The binder, an antibody Fv, covers a mixed surface on a DUF3024 domain-containing protein from Vibrio: several strands, the edges of helices, and loops that include the end of the target chain. Charged and aromatic side chains lie close together there.

Target sequence: MPFSKFEHARYNKMLNTFIEELRPPANIRHELDIEGELTNQTIEIRESIARWDRPTEKQYRSVAKITYVRTQQCWRLYWMRASGKWEKYDAFYHLEQALEAVRKDQYGCFWG

Starting design: VH: EVQLVESGGGLVQPGGSLRLSCAASGFTIILFSMHWVRQAPGKGLEWVAGIRVSVGKTYYADSVKGRFTISADTSKNTAYLQMNSLRAEDTAVYYCARRNLFSHGALDYWGQGTLVTVSS VL: DIQMTQSPSSLSASVGDRVTITCRASQDVDIDLAWYQQKPGKAPKLLISWASSLRSGVPSRFSGSGSGTDFTLTISSLQPEDFATYYCQQNVRTPLTFGQGTKVEIK

In silico complex, binder last:
């Protein structure tokens, strides 16, 4: 059950607006930036950081994953453990609520 | 060489205020989280506050929430702890520490600490 | 909040002894656990990250093990410079809580 072209464009716009609110100042984005990508029904939010020894190469740190579950009509939010395991955080009816949970970060799971 | 140097500690009366500074060198704080950890005389370590500098997110222990404010000035490569409404139980050595985002999430570099004494 | 409980609170040992310190988390912290060494009048020093990864420059006599809620720091053959207080810390969520510490003293 993929998103329609209209749904994909709508959610992608919401994601891009959210990412712009979190991004560091433009002058340091070559060293550290915040990225979001919507693929199929899953959003992944991550940091990109330039290697100190090879500045044209990037390292990535996964921050959050948000997946739409059509049978339950909800967005499931996950956060990344140091072990590389996605851990369940919560589920929301609306994408805006999941994005706000990432921004608020009540428990320091995403940004702490 | 990574170094963290705390300053601003001293003697203050209960209810007073004090601002601690943590000057960093050998790395850029905007790429890291910066933290304050305190240790009362003869006691263990207590995490106090942290800031993810790139996105400006701040976190506090319940014992200091509403009284202390952590901040950072990237142009000076310095983190701060503004301490208000100080109490006797805030008496401690205050350490500044860096959290490494790409190793193991541990506090990998520490300053030597600055003493805060809250006494009447 | 995740509570970290160390055992023992203190111990006496001789040079050459094998020393074992345990740390228990009140909730599953997976491998997000660090060990620190602190000598009197000095700042803490990171020994081990991710429960078992030795920091560069830390002697191989130090080792860490465990996952989930139960963790162990082991010193295989205690040296004079190892008499210190040791702390565990969970790094999974704020507040980034420490154990109460374990003081290792000369017998």
């Amino acid at each position: 059950m993929p998103f329609s072209k209209f749904e994909h464009a709508r959610y992608n716009k919401m994601l891009n607006t959210f990412i712009e609110e979190l991004r560091p100042p433009a002058n340091i984005r070559h060293e550290l930036d915040i990225e979001g990508e919507l693929t199929n029904q899953t959003i992944e939010i991550r940091e990109s950081i330039a290697r100190w020894d090879r500045p044209t190469e990037k390292q990535y740190r996964s921050v959050a994953k948000i997946t739409y579950v059509r049978t339950q009509q909800c967005w499931r939010l996950y956060w990344m453990r140091a072990s590389g395991k996605w851990e369940k955080y919560d589920a929301f009816y609306h994408l805006e609520q999941a994005l706000e949970a990432v921004r608020k970060d009540q428990y320091g799971c995403f940004w702490g | 060489e990574v170094q963290l140097v705390e300053s601003g500690g001293g003697l203050v009366q209960p209810g007073g205020s004090l601002r601690l500074s943590c000057a960093a060198s050998g790395f850029t704080i905007i790429l890291f989280s910066m933290h304050w950890v305190r240790q009362a005389p003869g006691k263990g370590l207590e995490w106090v506050a942290g800031i993810r500098v790139s996105v400006g997110k701040t976190y506090y222990a319940d014992s200091v929430k509403g009284r202390f404010t952590i901040s950072a000035d990237t142009s000076k490569n310095t983190a701060y702890l503004q301490m208000n409404s100080l109490r006797a139980e805030d008496t401690a050595v205050y350490y500044c520490a860096r959290r490494n985002l790409f190793s193991h999430g541990a506090l990998d570099y520490w300053g030597q600490g600055t003493l805060v004494t809250v006494s009447s | 909040d995740i509570q970290m409980t160390q055992s023992p609170s203190s111990l006496s040992a001789s040079v050459g002894d094998r020393v074992t310190i345990t740390c228990r988390a009140s909730q599953d912290v997976d491998i997000d656990l660090a060990w620190y060494q602190q000598k009197p009048g000095k700042a803490p020093k990171l020994l081990i990250s991710w429960a078992s990864s030795l920091r560069s420059g830390v002697p191989s006599r130090f080792s860490g093990s465990g996952s989930g809620t139960d963790f162990t720091l082991t010193i295989s053959s205690l040296q004079p410079e190892d008499f210190a207080t040791y702390y565990c810390q969970q790094n999974v969520r704020t507040p980034l809580t420490f154990g109460q510490g374990t003081k290792v003293e000369i017998k």

Numbering runs sequentially along each chain. Binder residues are marked heavy or light, and all others belong to the target. Every structure and binding outcome here comes from computation, with nothing measured. Each trial is compared with the template, the best design so far, which is initially the starting design.

## Trial 1: heavy 59

Problem: What does aspartate in place of heavy Tyr59, in CDR-H2, do?

Solution: Predicted affinity is lower. Tyrosine hydrogen-bonds to Asp105 and rests against it, Gly108, Trp111 and Gly112. Aspartate only grazes this loop, probably being too short and ill-suited to a neighbouring acid. Heavy Lys57 gains contact with Asp105, but heavy Val55 leaves Ile34 and heavy Arg99 loses its bond to Gly112.

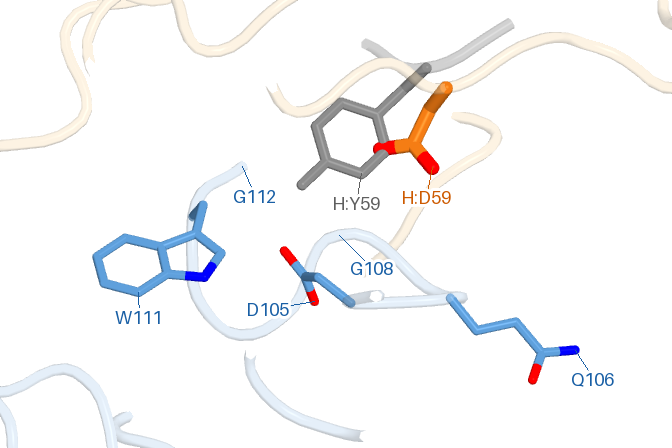
Aspartate (orange) in place of heavy Tyr59 (gray), with target Asp105, Gly108, Trp111 and Gly112 in blue. Here and below, any dashes link polar atoms that lie close in one sampled model; the text follows the consensus of the predictions, so the two can differ.

## Trial 2: light 32

Problem: How does leucine in place of light Asp32, in CDR-L1, fare?

Solution: It is a far poorer predicted binder, with no dependable pose. Aspartate forms a salt bridge with Arg81. Leucine is similar in size but uncharged, which suggests that the charge pairing matters.

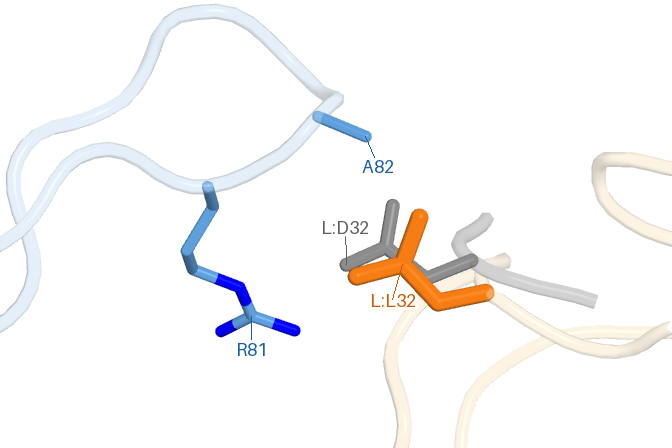
Leucine in place of light Asp32, with Arg81 and Ala82.

## Trial 3: heavy 52 and 102

Problem: What follows from leucine in place of heavy Arg52, in CDR-H2, with tyrosine in place of heavy Phe102, in CDR-H3?

Solution: Predicted affinity is much lower, and the complex cannot be placed reliably. In the template, heavy Arg52 pairs with Glu47, lies against Trp111 and hydrogen-bonds to its backbone, despite the like charge of nearby Arg61. Heavy Phe102 contacts Ile49, Gln59 and Arg61. This trial alone cannot divide the blame.

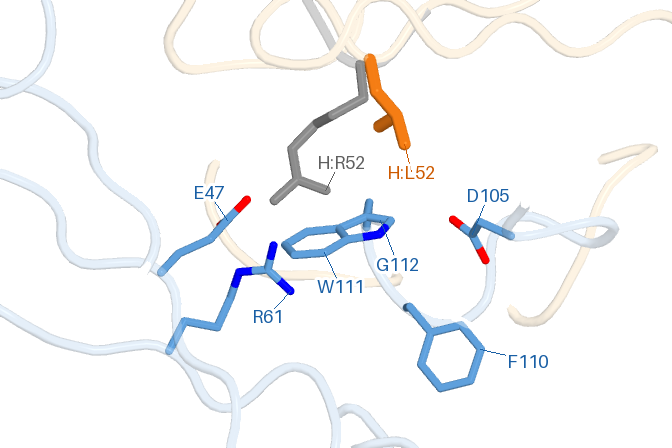
Leucine in place of heavy Arg52, with Glu47, Arg61 and Trp111.

## Trial 4: heavy 52

Problem: And leucine in place of heavy Arg52 on its own?

Solution: This too is a far poorer predicted binder with an uncertain pose, so leucine suffices for the previous loss. Its hydrocarbon side chain can neither pair with Glu47 nor hydrogen-bond to Trp111.

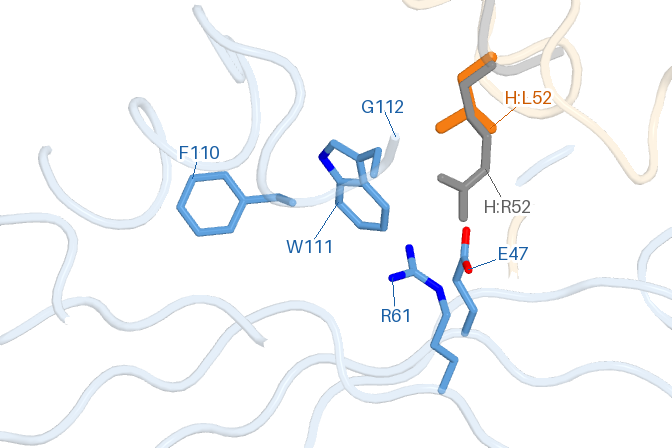
Leucine alone in place of heavy Arg52, with Glu47, Arg61 and Trp111.

## Trial 5: heavy 52

Problem: What about alanine in place of heavy Arg52?

Solution: Predicted affinity is lower, though less drastically. Alanine still touches Trp111 but gives up the salt bridge and hydrogen bond. Leucine cannot make those either, so its greater cost may come from crowding nonpolar bulk among charged groups.

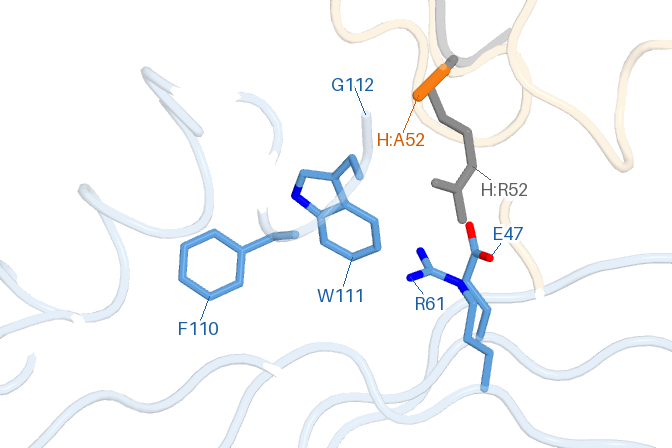
Alanine in place of heavy Arg52, with Glu47, Arg61 and Trp111.

## Trial 6: heavy 59

Problem: What happens with arginine in place of heavy Tyr59?

Solution: The design is a poorer predicted binder. Arginine forms a salt bridge with Asp105 and hydrogen-bonds to the backbone there and at Lys104. However, the ring's contacts with Gly108, Trp111 and Gly112 vanish, and heavy Val55, Lys57 and Arg99 lose contacts too. Charge pairing apparently cannot make up for this.

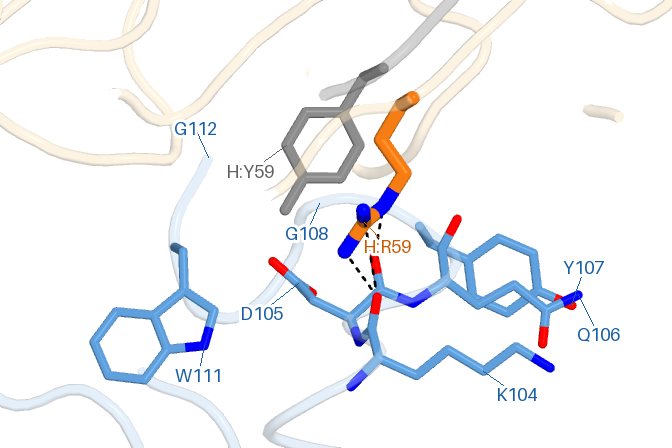
Arginine in place of heavy Tyr59, with Lys104, Asp105 and Trp111.

## Trial 7: heavy 59

Problem: How does lysine in place of heavy Tyr59 compare with the template?

Solution: Predicted affinity is lower. Lysine merely leans on Asp105, and the same neighbours lose contacts as with arginine. Both charges have now cost something here, suggesting that this loop prefers tyrosine's broad, flat ring.

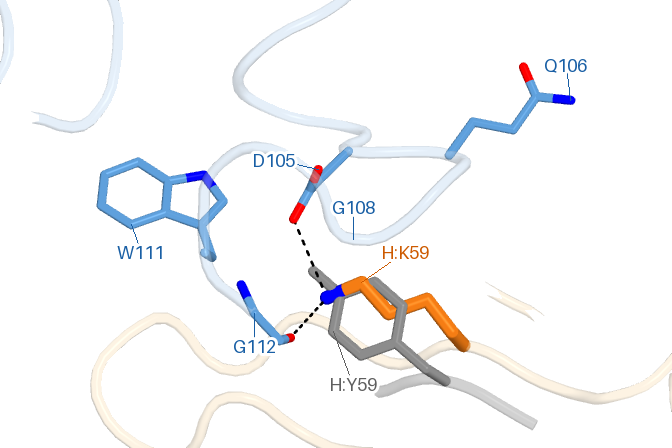
Lysine in place of heavy Tyr59, with Asp105, Gly108 and Trp111.

## Trial 8: heavy 99 and 102

Problem: Within CDR-H3, what comes of asparagine in place of heavy Arg99 and tyrosine in place of heavy Phe102?

Solution: The pair gives a poorer predicted binder. The shorter asparagine hardly reaches Gly112, losing arginine's hydrogen bond. Tyrosine gains a hydrogen bond to Gln59 but leaves Ile49 and Arg61. Either change could be responsible.

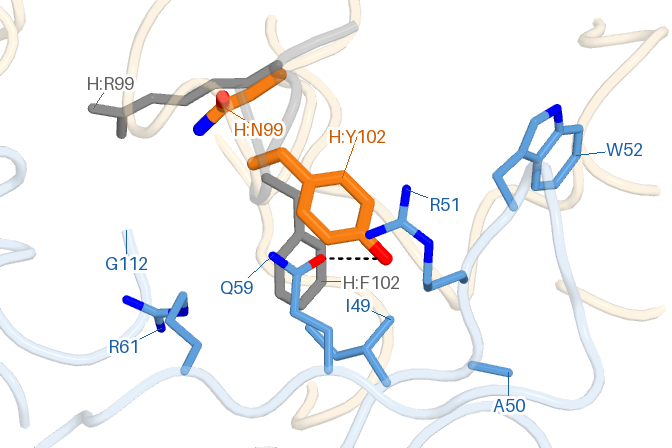
Asparagine in place of heavy Arg99 and tyrosine in place of heavy Phe102, with Ile49, Gln59, Arg61 and Gly112.

## Trial 9: heavy 52

Problem: What does tryptophan in place of heavy Arg52 do?

Solution: Predicted affinity is far lower, and no trustworthy pose emerges. Tryptophan has no charge for Glu47, and its rigid rings probably fit badly where flexible arginine lies against Trp111.

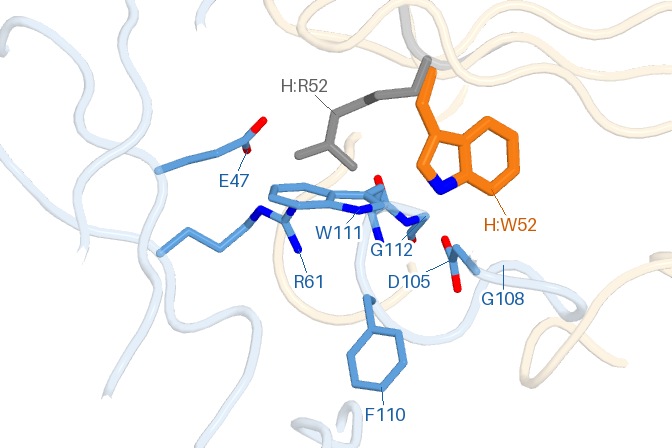
Tryptophan in place of heavy Arg52, with Glu47, Arg61 and Trp111.

## Trial 10: heavy 59 and light 94

Problem: What results from leucine in place of heavy Tyr59, with glutamate in place of light Thr94 in CDR-L3?

Solution: This is a poorer predicted binder. Leucine trades tyrosine's contacts for Gln106, while heavy Val55 and Lys57 lose contacts. Glutamate keeps the backbone-to-backbone bond with Tyr107 and touches Gly108, but lacks threonine's side-chain hydrogen bond. The result fits the other replacements of heavy Tyr59, though neither change is isolated.

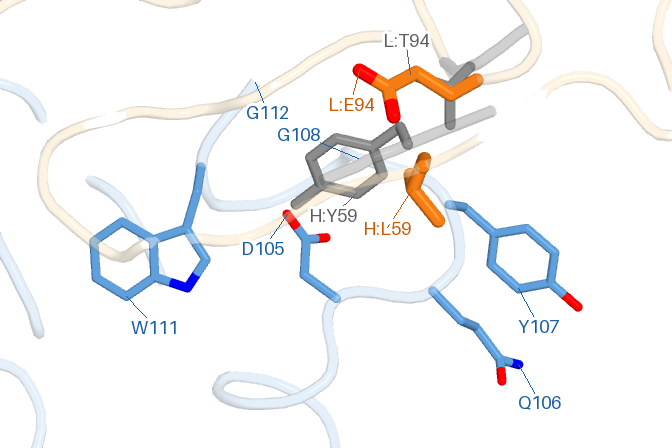
Leucine in place of heavy Tyr59 and glutamate in place of light Thr94, with Asp105, Gln106, Tyr107 and Gly108.

## Trial 11: heavy 52 and 102

Problem: How do lysine in place of heavy Arg52 and alanine in place of heavy Phe102 fare together?

Solution: Predicted affinity is about the same, and the template stays. Lysine preserves the Glu47 salt bridge and rests on Trp111, which supports positive charge as the main need here. Alanine only brushes Arg61, but compensation is possible: heavy Leu101 now meets Arg61 and Trp111, and heavy His35 hydrogen-bonds to Gly112.

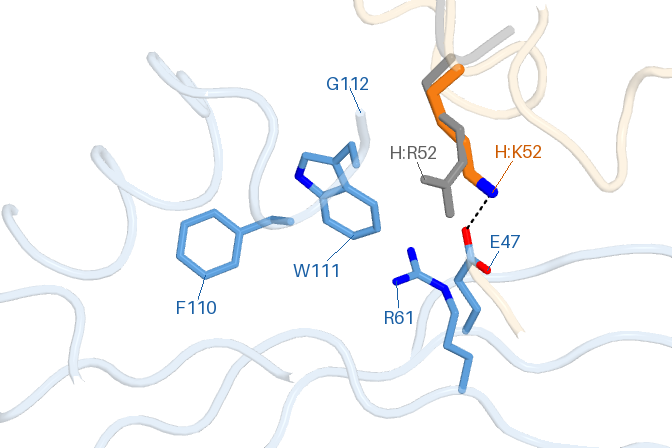
Lysine in place of heavy Arg52, with Glu47, Arg61 and Trp111.

## Trial 12: heavy 104 and light 96

Problem: What follows from arginine in place of heavy His104, in CDR-H3, with tryptophan in place of light Leu96, in CDR-L3?

Solution: The design is a better predicted binder and becomes the template, carrying both changes. Neither old residue contacts the target consistently. Arginine reaches Trp79 and hydrogen-bonds to the Cys109 backbone, despite approaching Arg61, while tryptophan covers Gly108 and Gly112. Heavy Phe102 adds Tyr60, and heavy Arg99 loses its Gly112 bond. Larger side chains plausibly fill unused space, but their shares of the gain are unknown.

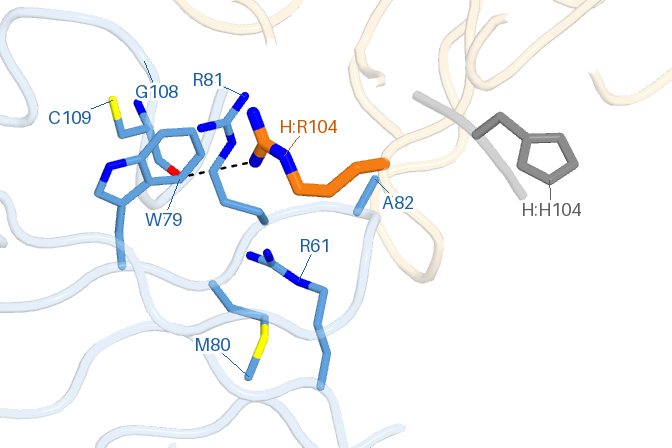
Arginine in place of heavy His104, with Arg61, Trp79 and Cys109, and the old binder laid onto the new pose.

## Trial 13: heavy 52 and light 30

Problem: What happens with tyrosine in place of heavy Arg52 and glycine in place of light Asp30, in CDR-L1?

Solution: Predicted affinity is lower. Tyrosine stays against Trp111 but offers Glu47 a hydrogen bond instead of a salt bridge. Glycine gives up aspartate's bond to Ser83 and most contact with Arg81. Heavy Arg99 regains its Gly112 bond, while heavy Tyr59 loses its own and light Trp96 leaves Gly108. Both changes remove a charge, and either may matter.

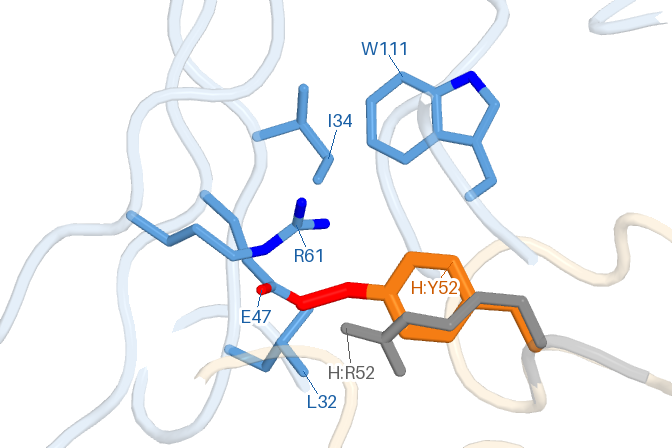
Tyrosine in place of heavy Arg52, with Glu47, Arg61 and Trp111.

## Trial 14: heavy 103

Problem: What does threonine in place of heavy Ser103, in CDR-H3, do?

Solution: Predicted affinity is essentially unchanged, so serine stays. Serine only skims Ala82, and threonine has no lasting contact, as expected of a peripheral position. Light Ile31 gains Ala82 and heavy Arg99 bonds to Gly112, without evident benefit.

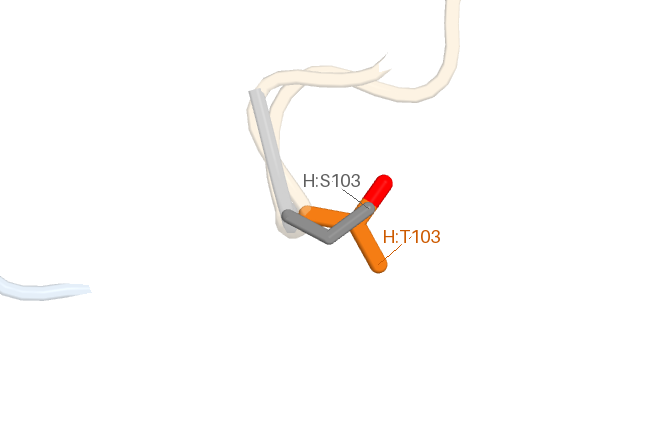
Threonine in place of heavy Ser103, with no target residue near enough to draw.

## Trial 15: light 94

Problem: How does valine in place of light Thr94 fare?

Solution: It is a comparable predicted binder and is not kept. Valine has threonine's shape without the hydroxyl, so side-chain bonds to the Gln106 and Tyr107 backbone disappear. Packing and backbone pairing with Tyr107 survive, and probably matter more. The heavy Arg99 bond to Gly112 reappears.

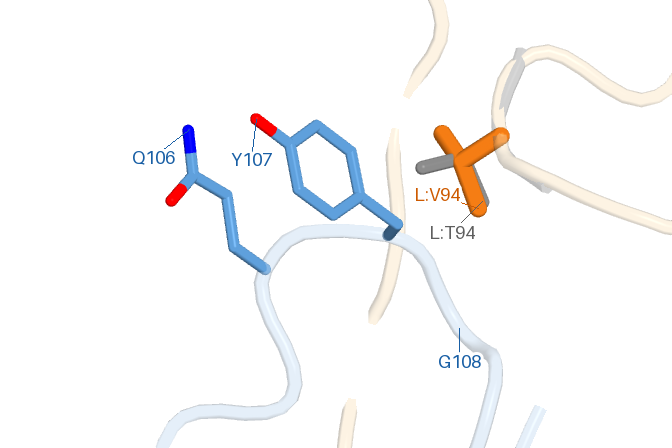
Valine in place of light Thr94, with Gln106, Tyr107 and Gly108.

## Trial 16: heavy 102

Problem: What about leucine in place of heavy Phe102?

Solution: Predicted affinity holds roughly level, and phenylalanine stays. Leucine keeps Ile49 but releases Gln59, Tyr60 and Arg61, while heavy Arg99 again bonds to Gly112. The ring's wider coverage seems to add little.

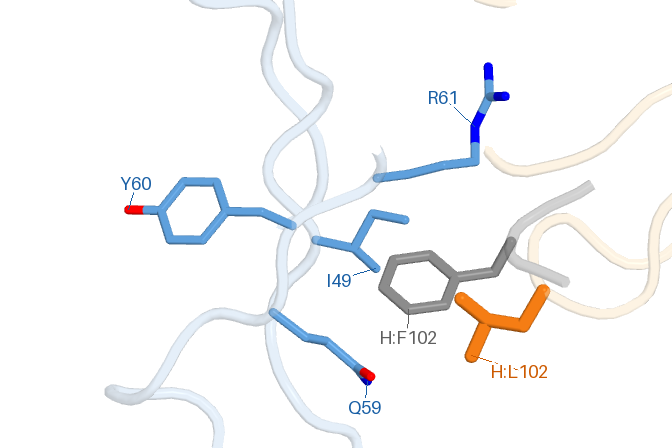
Leucine in place of heavy Phe102, with Ile49, Gln59, Tyr60 and Arg61.

## Trial 17: light 92

Problem: What comes of threonine in place of light Val92, in CDR-L3?

Solution: Predicted affinity is higher, and threonine joins the template. Valine sits against Trp79, whereas threonine hydrogen-bonds to Arg81, the partner of light Asp32. The hydroxyl is the likely reason. The heavy Arg99 bond to Gly112 also returns, but it does so in trials without any gain too.

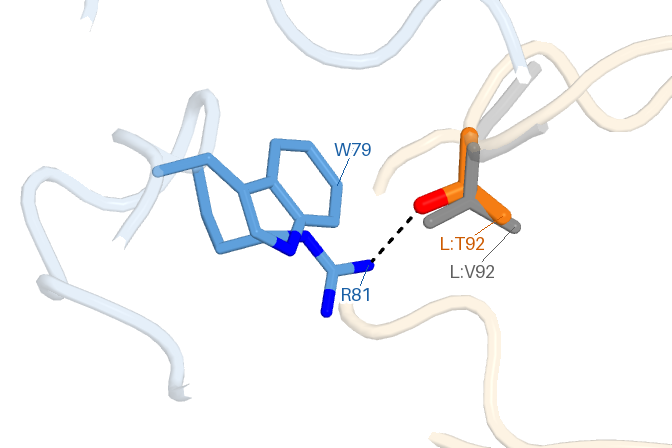
Threonine in place of light Val92, with Trp79 and Arg81.

## Trial 18: heavy 101

Problem: What happens with threonine in place of heavy Leu101, in CDR-H3?

Solution: This is a better predicted binder, and the change is kept. Leucine simply rests against Gly112. Threonine maintains that contact and adds a hydrogen bond to its backbone. Glycine leaves its backbone exposed, which probably suits a small polar partner.

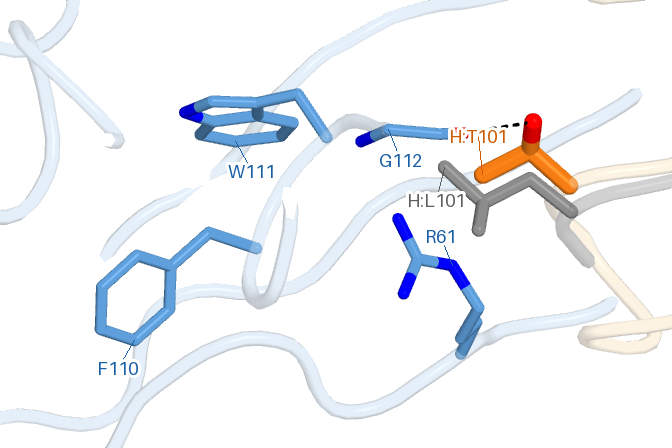
Threonine in place of heavy Leu101, with Arg61, Trp111 and Gly112.

## The final design

The best design overall carries heavy Thr101 and Arg104 with light Thr92 and Trp96. It is a far better predicted binder than the starting design, and its interface is modelled with confidence.

Final sequence: VH: EVQLVESGGGLVQPGGSLRLSCAASGFTIILFSMHWVRQAPGKGLEWVAGIRVSVGKTYYADSVKGRFTISADTSKNTAYLQMNSLRAEDTAVYYCARRNTFSRGALDYWGQGTLVTVSS VL: DIQMTQSPSSLSASVGDRVTITCRASQDVDIDLAWYQQKPGKAPKLLISWASSLRSGVPSRFSGSGSGTDFTLTISSLQPEDFATYYCQQNTRTPWTFGQGTKVEIK

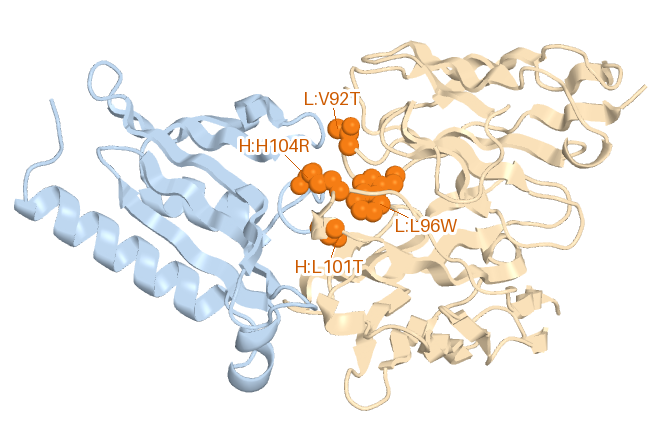
The whole final complex, with the target pale blue, the binder pale orange and side chains that differ from the start as orange spheres.

## What this target wants

The predictions favor complementary charges at heavy 52 and light 32. Heavy 52 suits arginine, or possibly lysine, reaching Glu47 beside Trp111. Light 32 suits aspartate facing Arg81, supported by a hydroxyl at light 92.

Along the loop from Asp105 to Gly112, they favor tyrosine at heavy 59 and threonine at heavy 101. A long arginine at heavy 104, reaching Trp79 and Cys109, and a broad tryptophan at light 96, covering the glycines, are favored as a pair. Heavy 102, heavy 103 and light 94 tolerate conservative changes.

The predictions argue against uncharged residues at heavy 52, especially leucine and tryptophan, against leucine at light 32, and against trading the ring at heavy 59 for a charge, even one that makes a new salt bridge.